# Edits to a minibinder against Acinetobacter peptidoglycan-associated lipoprotein

The target is peptidoglycan-associated lipoprotein from Acinetobacter.

Target sequence: MNTIKYLALPLLTATLIMTGCASRKPAAEITTGTTPNSSTTVNTEGLSEDAALNTQNLAGASAKGVTAENKAFLAKRVVHFDYDSSELSNEDYQTLQAHAQFLKANANSKIALMGHTDERGTREYNMALGERRAKSVQSYLVTNGVASNQLEAVSYGKEMPINPGHDEAAWKENRRVELNYEAVPPLLK

Starting binder sequence: NDDDIDYEEYYKRLIELLKDKIEETKNDKSLSEDEKDEEIKFYTRHFKFYKRQLKRYREWKKLLQ

Predicted starting complex, target first:
């Protein structure tokens, strides 16, 4: 029953070397296509992280590109998916359009697009599915004019469940892409 | 829909998951010392990441009040 077909473009998936977490190897040190100064290692060094985080937080949130019309959508930091799907809903497009507007207005803003799955299926299958989910979000943002150097798409497969339960309620929460600002998040009032 | 996600609780759940994963890894007899070190680094990096997200979210919430 090997009917699974994947696209002949595995090169784009190679930028998600974060699949190493499925093999229990961190992939964060491997450069992404955007390479914003060694993808994640600078942000995770040292036990003084909380002090460094306070300093980094002084770089601050931005209200530029935040409007009355988009702020409710900008407040959404997660988009969810149906079982075995990487398709975005119409509501997801409203959320992502708002984030695209903000990111375009703030060239120094950076966001991680972190793909996740529920527990069903192999580790390797779920790494690929999480990748497809993160790339669906990334592709929408790029198509809407966001610079690729503002974006980092990462897959965690099933390795980081927000809900560790074994029922549909838990699985629905886990089928997600997180929209995590790494620099210059939106200031929502 | 996701309109009512409590992001403070959301981040706290991930922080707690990562703390549990670190402890599980320390106690996993099937892993070599090198495998333990690599996994603990990975979970610790993400633990620190979500602590930053939570702190930033709380600061933002204070500005709304």
């Amino acid at each position: 029953m090997n009917t699974i077909k994947y696209l002949a473009l595995p090169l784009l998936t190679a930028t998600l070397i974060m699949t190493g977490c499925a093999s229990r190897k961190p992939a964060a040190e491997i450069t992404t296509g955007t390479t914003p100064n060694s993808s994640t290692t600078v942000n995770t060094e040292g036990l003084s992280e909380d002090a460094a985080l306070n300093t980094q937080n002084l770089a601050g949130a931005s209200a530029k590109g935040v409007t009355a019309e988009n702020k409710a959508f900008l407040a959404k930091r997660v988009v969810h998916f149906d079982y075995d799907s990487s398709e975005l809903s119409n509501e997801d497009y409203q959320t992502l359009q708002a984030h695209a507007q903000f990111l375009k207005a703030n060239a120094n803003s950076k966001i991680a697009l972190m793909g996740h799955t529920d527990e069903r299926g192999t580790r390797e299958y779920n790494m690929a599915l999480g990748e497809r989910r993160a790339k669906s979000v990334q592709s929408y943002l790029v198509t809407n004019g966001v610079a690729s150097n503002q974006l980092e798409a990462v897959s965690y497969g099933k390795e980081m469940p927000i809900n560790p339960g074994h029922d549909e309620a838990a699985w629905k929460e886990n089928r997600r892409v997180e929209l995590n600002y790494e620099a210059v998040p939106p200031l929502l009032k | 829909n996701d309109d009512d996600i409590d992001y403070e609780e959301y981040y706290k759940r991930l922080i707690e998951l990562l703390k549990d994963k670190i402890e599980e890894t320390k106690n996993d007899k099937s892993l070599s010392e090198d495998e333990k070190d690599e996994e603990i680094k990975f979970y610790t990096r993400h633990f620190k990441f979500y602590k930053r997200q939570l702190k930033r979210y709380r600061e933002w919430k204070k500005l709304l009040q």

All structures and binding outcomes described here come from computation rather than experiment.

## Y57W and W60Y

The first candidate exchanges aromatic residues in the binder's second helix, Y57W and W60Y, and is predicted to impair binding severely relative to its parent, the starting design. Y57 rests against target R77, whereas the larger tryptophan only grazes target A75. Y60 settles against target L188, but binder Y11 loses its hydrogen bond to target R77, and binder L64 leaves target K189. Disruption around R77 may outweigh the local gain.

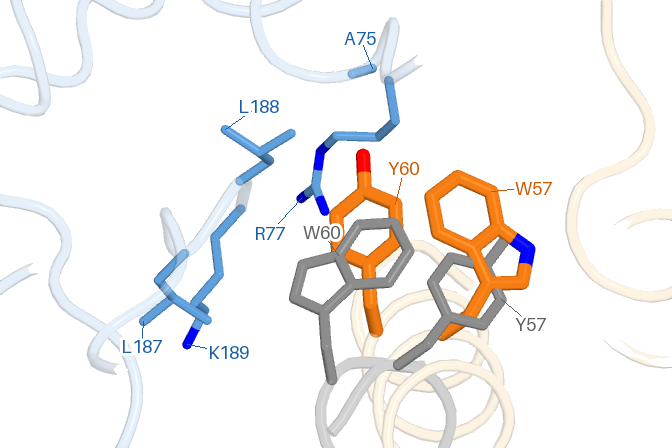
W60Y and Y57W near target A75, R77 and L188, with old side chains gray, new ones orange and target residues blue. In every panel, a dashed line is a polar contact in that particular model; the description keeps to bonds found in a majority of the models.

## L14F and K55D

L14F in the first helix, together with K55D in the second, is strongly disfavored by the calculation. The binder adopts a different pose, in which F14 meets target H116, Y156 and M160 instead of the leucine's partner, I162. D55 loses the lysine's faint contact with target N57. The rigid ring may fit the original site poorly, although the charge reversal could also contribute.

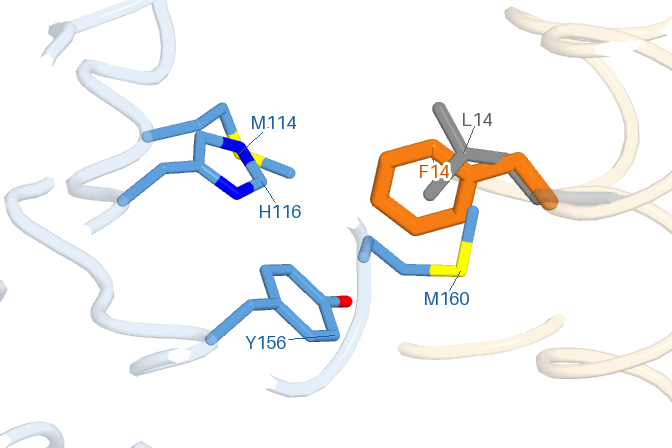
L14F beside target H116, Y156 and M160, with the old binder overlaid on the new pose.

## L18I and K51R

The conservative pair L18I and K51R is predicted to be deleterious. Both leucine and isoleucine at position 18, in the first helix, contact target M160, while neither basic residue at 51, in the second, engages the target. Binder R13 loses its salt bridge to target E173, and binder K21 gains one to target E159 but approaches the like-charged R123. These indirect changes offer no clear explanation.

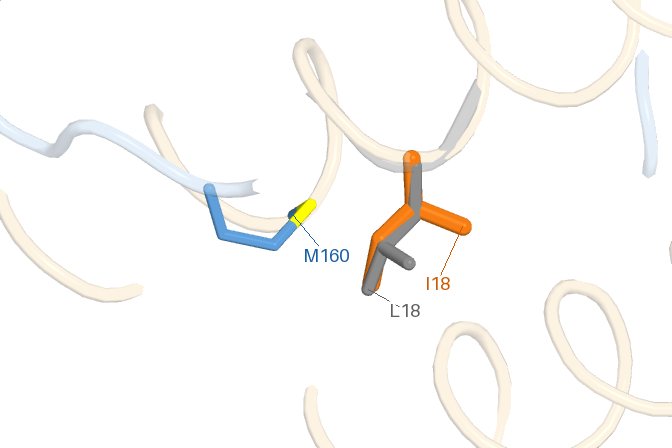
L18I beside target M160, with the old binder overlaid on the new pose.

## Y50V and R56L

Y50V and R56L, both in the second helix, are predicted to improve binding, and this candidate becomes the parent. Valine gives up the tyrosine's hydrogen bond to target E178 and only brushes N180. Leucine forfeits the arginine's bond to the backbone of target Y181 but lies against A61 and P185, nonpolar partners suited to its side chain. Binder Y7 also gains a backbone hydrogen bond and close contact with target V78. Better seating may compensate for the lost bonds, though neither edit can be credited alone.

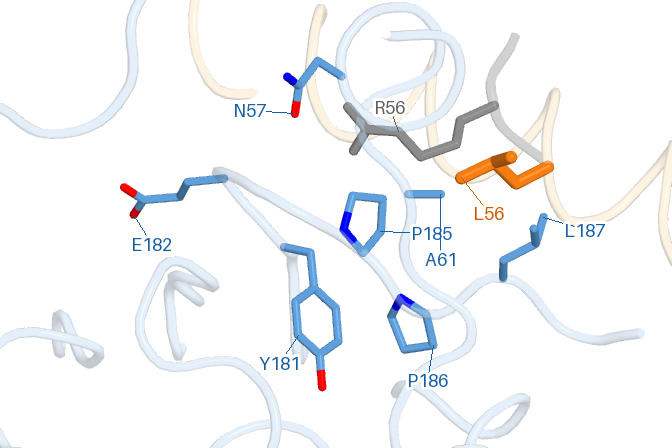
R56L near target A61, Y181 and P185.

## K55A and W60Y

The calculation favors K55A with W60Y, and both second-helix edits are carried into the new parent. Alanine nestles against target N57, where the flexible lysine had no lasting partner. Y60 keeps the tryptophan's contacts with target A75 and L188 and adds K71. Because W60Y also appeared in the strongly disfavored Y57W candidate, its value may depend on its neighbors, or the benefit may come from K55A.

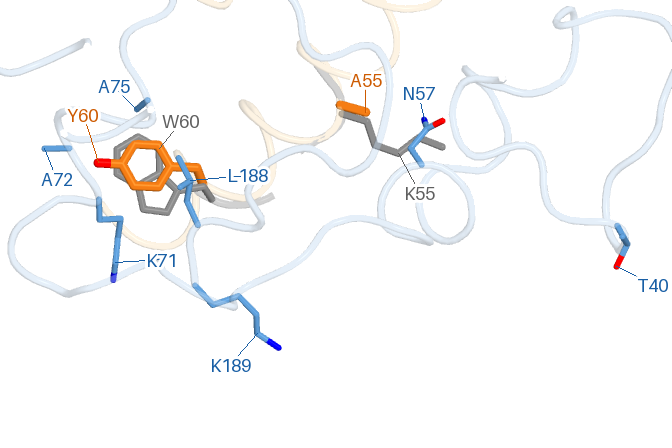
W60Y and K55A near target N57, K71, A75 and L188.

## F49H and V50Y

Combining F49H with the reversion V50Y in the second helix is predicted to be highly deleterious. F49 covers target M114, N180 and E182, of which the more polar histidine retains only E182. Y50 recovers its hydrogen bond to target E178, while binder H46 loses its bonds to target E178 and N180. The tyrosine may therefore compete with H46, in addition to any cost of making position 49 polar.

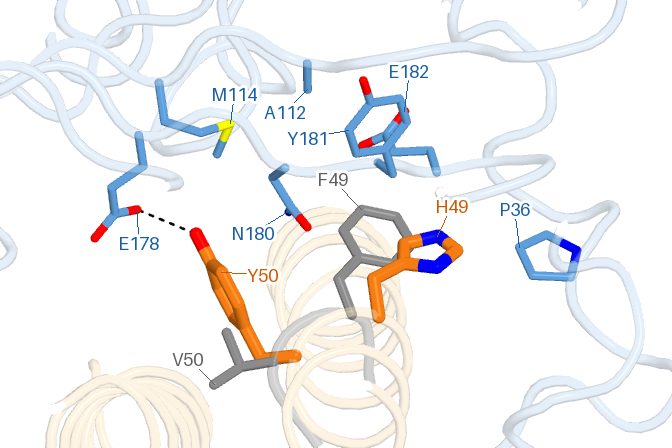
F49H and V50Y near target M114, E178, N180 and E182.

## Y7S and E59D

Y7S with E59D is disfavored by the calculation. In the first helix, Y7 lies along target K76, R77 and V78 and hydrogen-bonds to the backbone of the latter two. Serine is too short to do so, and neighboring binder I5 also loses target V78 and H80. Since position 59 is marginal to the interface with either acid, removal of the tyrosine is the likelier cause.

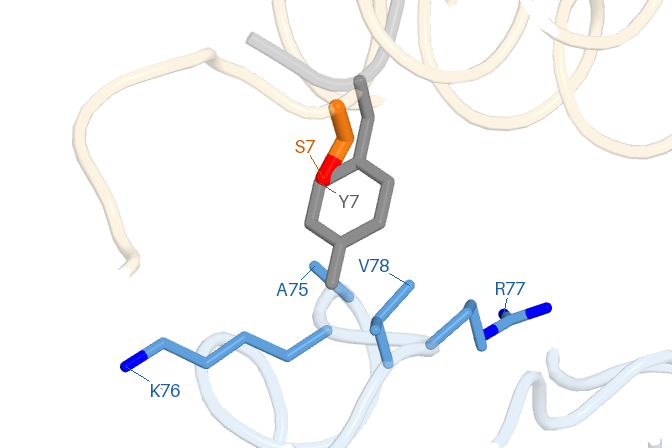
Y7S near target A75, K76, R77 and V78.

## D2N and K48Y

D2N in the N-terminal loop and K48Y in the second helix are predicted to be neutral, so the parent stands. Neither original residue holds the target. N2 skims target V78, E91 and D92, and Y48 skims target N43. Binder R13 again loses its salt bridge to target E173, which suggests that this pairing is dispensable.

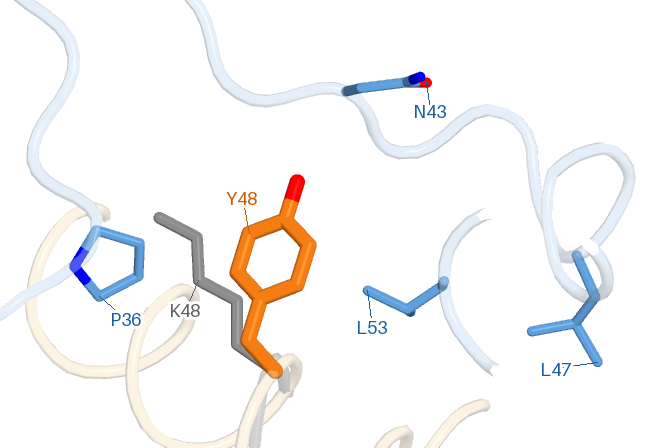
K48Y near target P36, N43, L47 and L53.

## D3E and H46A

A large impairment of binding is predicted for D3E with H46A. In the second helix, H46 sits against target M114 and Y156 and hydrogen-bonds to Y156, E178 and N180. Alanine keeps only nonpolar contact with Y156, and the binder takes a different pose. In the loop, E3 reaches target A75, whereas D3 lay near the like-charged target E91. Loss of the histidine's polar network is the more plausible cause.

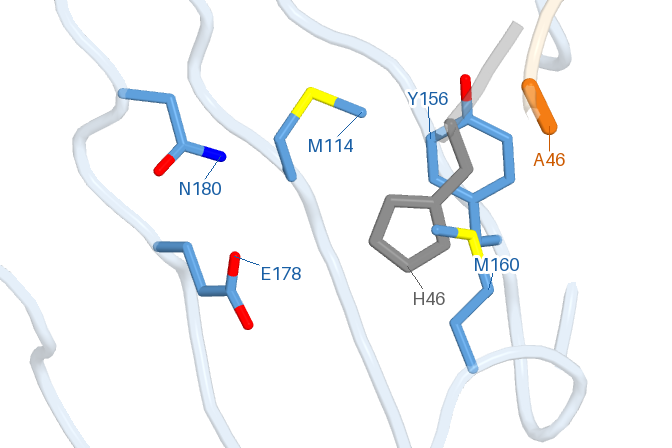
H46A near target M114, Y156, E178 and N180.

## K51V and R52A

K51V and R52A leave predicted binding essentially unchanged and are not retained. In the second helix, V51 gains contact with target A52, while the shortened binder residue 52 trades target P185 for N57. Small nonpolar side chains appear to serve about as well as long basic ones here.

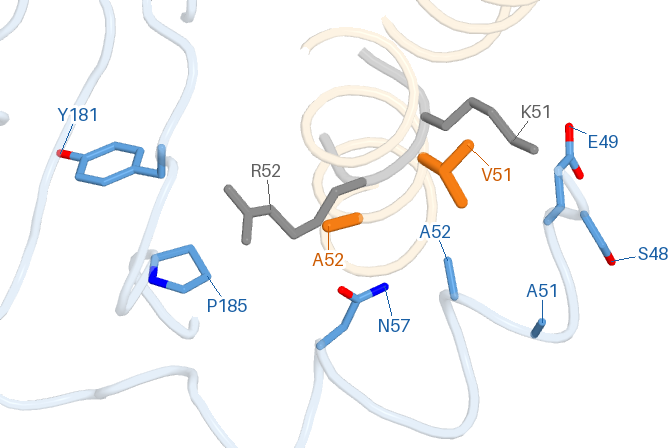
R52A and K51V near target A52, N57 and P185.

## R45E and Q53K

The second-helix edits R45E and Q53K are predicted to impair binding sharply. R45 forms salt bridges with target E152 and E182, whereas glutamate, presumably repelled by these acids, disengages. Q53 hydrogen-bonds to target R77, N180 and the Y181 backbone. Lysine, which cannot accept hydrogen bonds, replaces these with a bond to the target L179 backbone. Binder H46 also loses its bonds to target E178 and N180. Either edit could account for the decline.

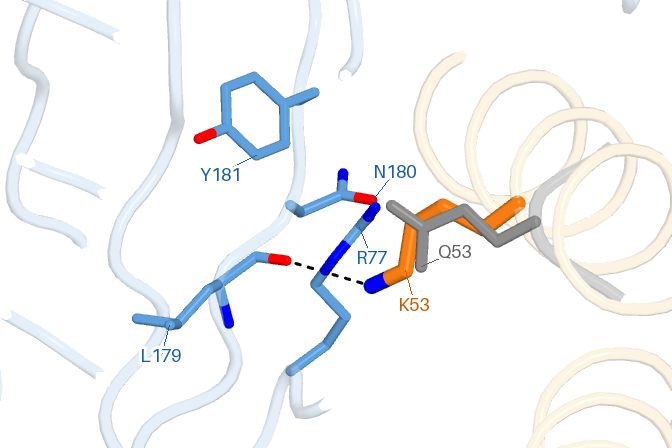
Q53K near target R77, L179, N180 and Y181.

## D3S and F49L

For D3S with F49L, the prediction is neutral and the parent is kept. Serine removes the loop's negative charge near target E91. L49 loses target M114 but retains N180 and E182. Set beside the F49H candidate, this suggests that position 49 tolerates a nonaromatic hydrophobic residue, although the accompanying edits differ.

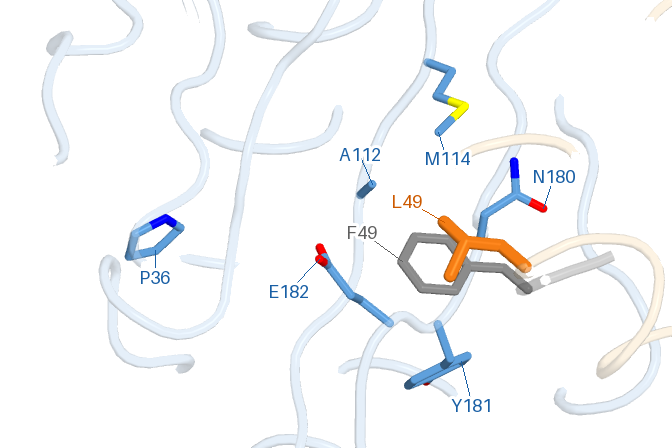
F49L near target M114, N180 and E182.

## I5V and L56A

Shortening side chains through I5V and L56A is neither favored nor disfavored, and neither edit is adopted. In the loop, V5 loses target V78 and scarcely reaches H80. In the second helix, A56 loses target P185. New contacts from binder R52 and Q53 may compensate, but leucine at 56 does not appear essential.

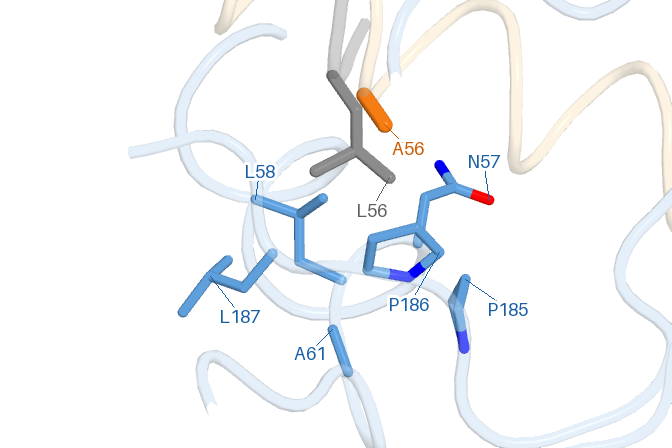
L56A near target L58, A61 and P185.

## Y11F and E35Q

Y11F with E35Q is predicted to be neutral, leaving the parent in place. In the first helix, F11 lies more closely against target R77 than the tyrosine does, while position 35 in the second remains unengaged. The hydrogen bonds from binder Y10 to target E178 and from binder H46 to target N180 disappear, perhaps offsetting the gain.

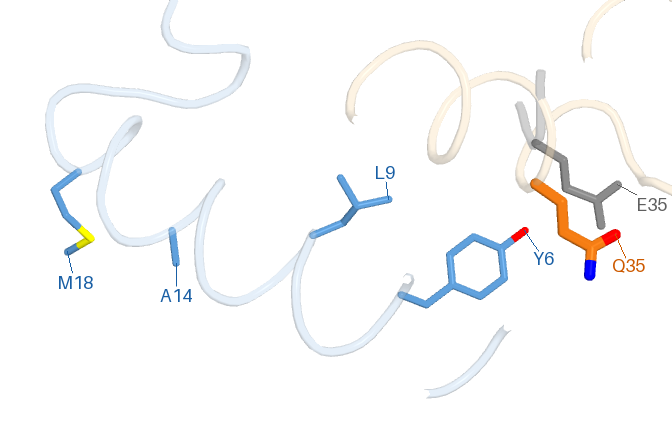
E35Q, shown with target Y6, L9, A14 and M18.

## L14M and E59M

L14M and E59M make no appreciable difference to predicted binding and are not carried forward. Flexible M14 preserves the first helix's contact with target I162 and extends to E178. M59, in the second helix, finds target L58 and L187. Binder K21 loses its bond to the target E159 backbone, and the added nonpolar contact yields no net advantage.

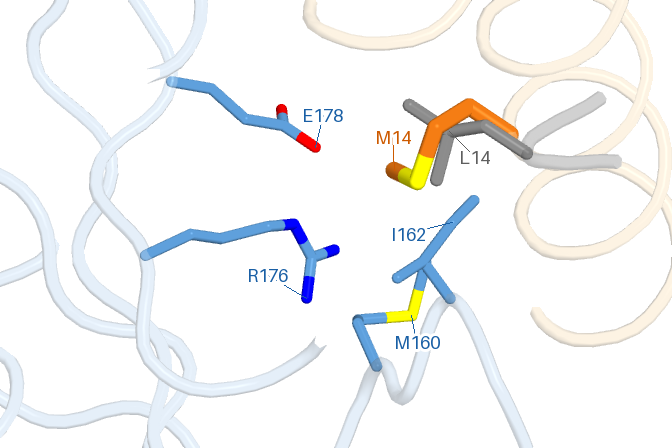
L14M near target M160, I162, R176 and E178.

## L14F and L17R

The calculation strongly disfavors the first-helix pair L14F and L17R. F14 again abandons target I162, this time for M160 and E178. R17 exchanges the leucine's contact with target M160 for a hydrogen bond to the P161 backbone, and binder H46 loses its bond to target Y156. Both L14F candidates fare badly while methionine is tolerated, which suggests that the ring is poorly accommodated, though neither isolates it.

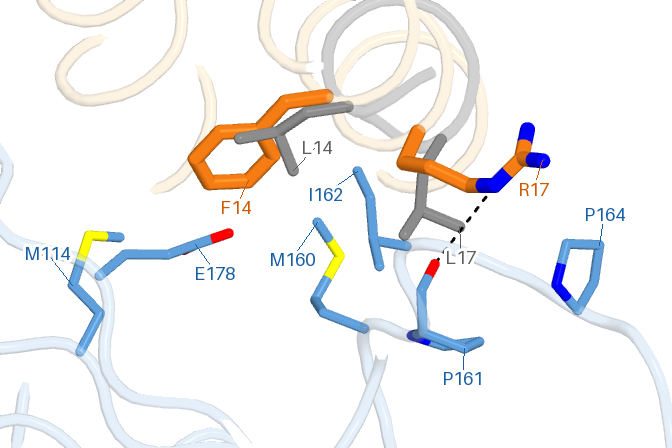
L14F and L17R near target M160, P161, I162 and E178.

## The final design and what the target favors

The best design carries Y50V, K55A, R56L and W60Y. It is predicted to bind better than the starting design, with a confidently modelled interface.

Final binder sequence: NDDDIDYEEYYKRLIELLKDKIEETKNDKSLSEDEKDEEIKFYTRHFKFVKRQLALYREYKKLLQ

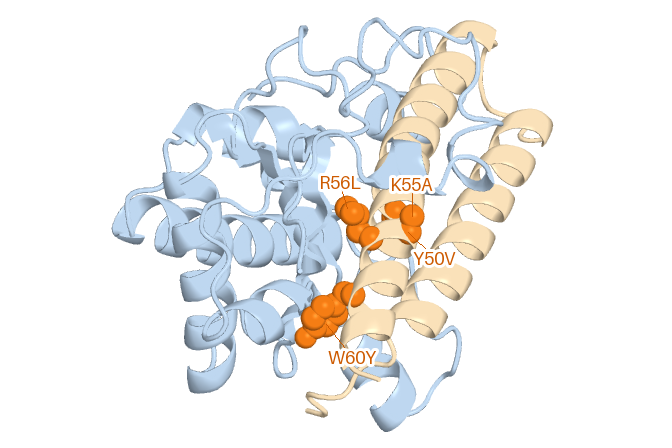
The final complex, with the target pale blue, the binder pale orange and side chains that differ from the start as orange spheres.

In the first helix, the predictions favor tyrosine at 7, reaching the backbone of target R77 and V78, and aliphatic residues at 14, 17 and 18 against target M160 and I162. Binder Y10 also contacts target V78, I162, R176 and E178, but is never edited.

In the second helix, they favor arginine at 45 facing target E152 and E182, histidine at 46 among target Y156, E178 and N180, and glutamine at 53 beside target R77 and N180. Phenylalanine or leucine suits 49, with a small residue such as valine at 50. Alanine at 55, leucine or alanine at 56, and tyrosines at 57 and 60 are compatible with the favored interface.

The predictions argue against truncating binder Y7 or H46, placing phenylalanine at 14 or tryptophan at 57, making 49 polar beside a bulky 50, and introducing arginine at 17, an acid at 45 or lysine at 53. Because every candidate pairs edits, these assignments to single positions remain inferences.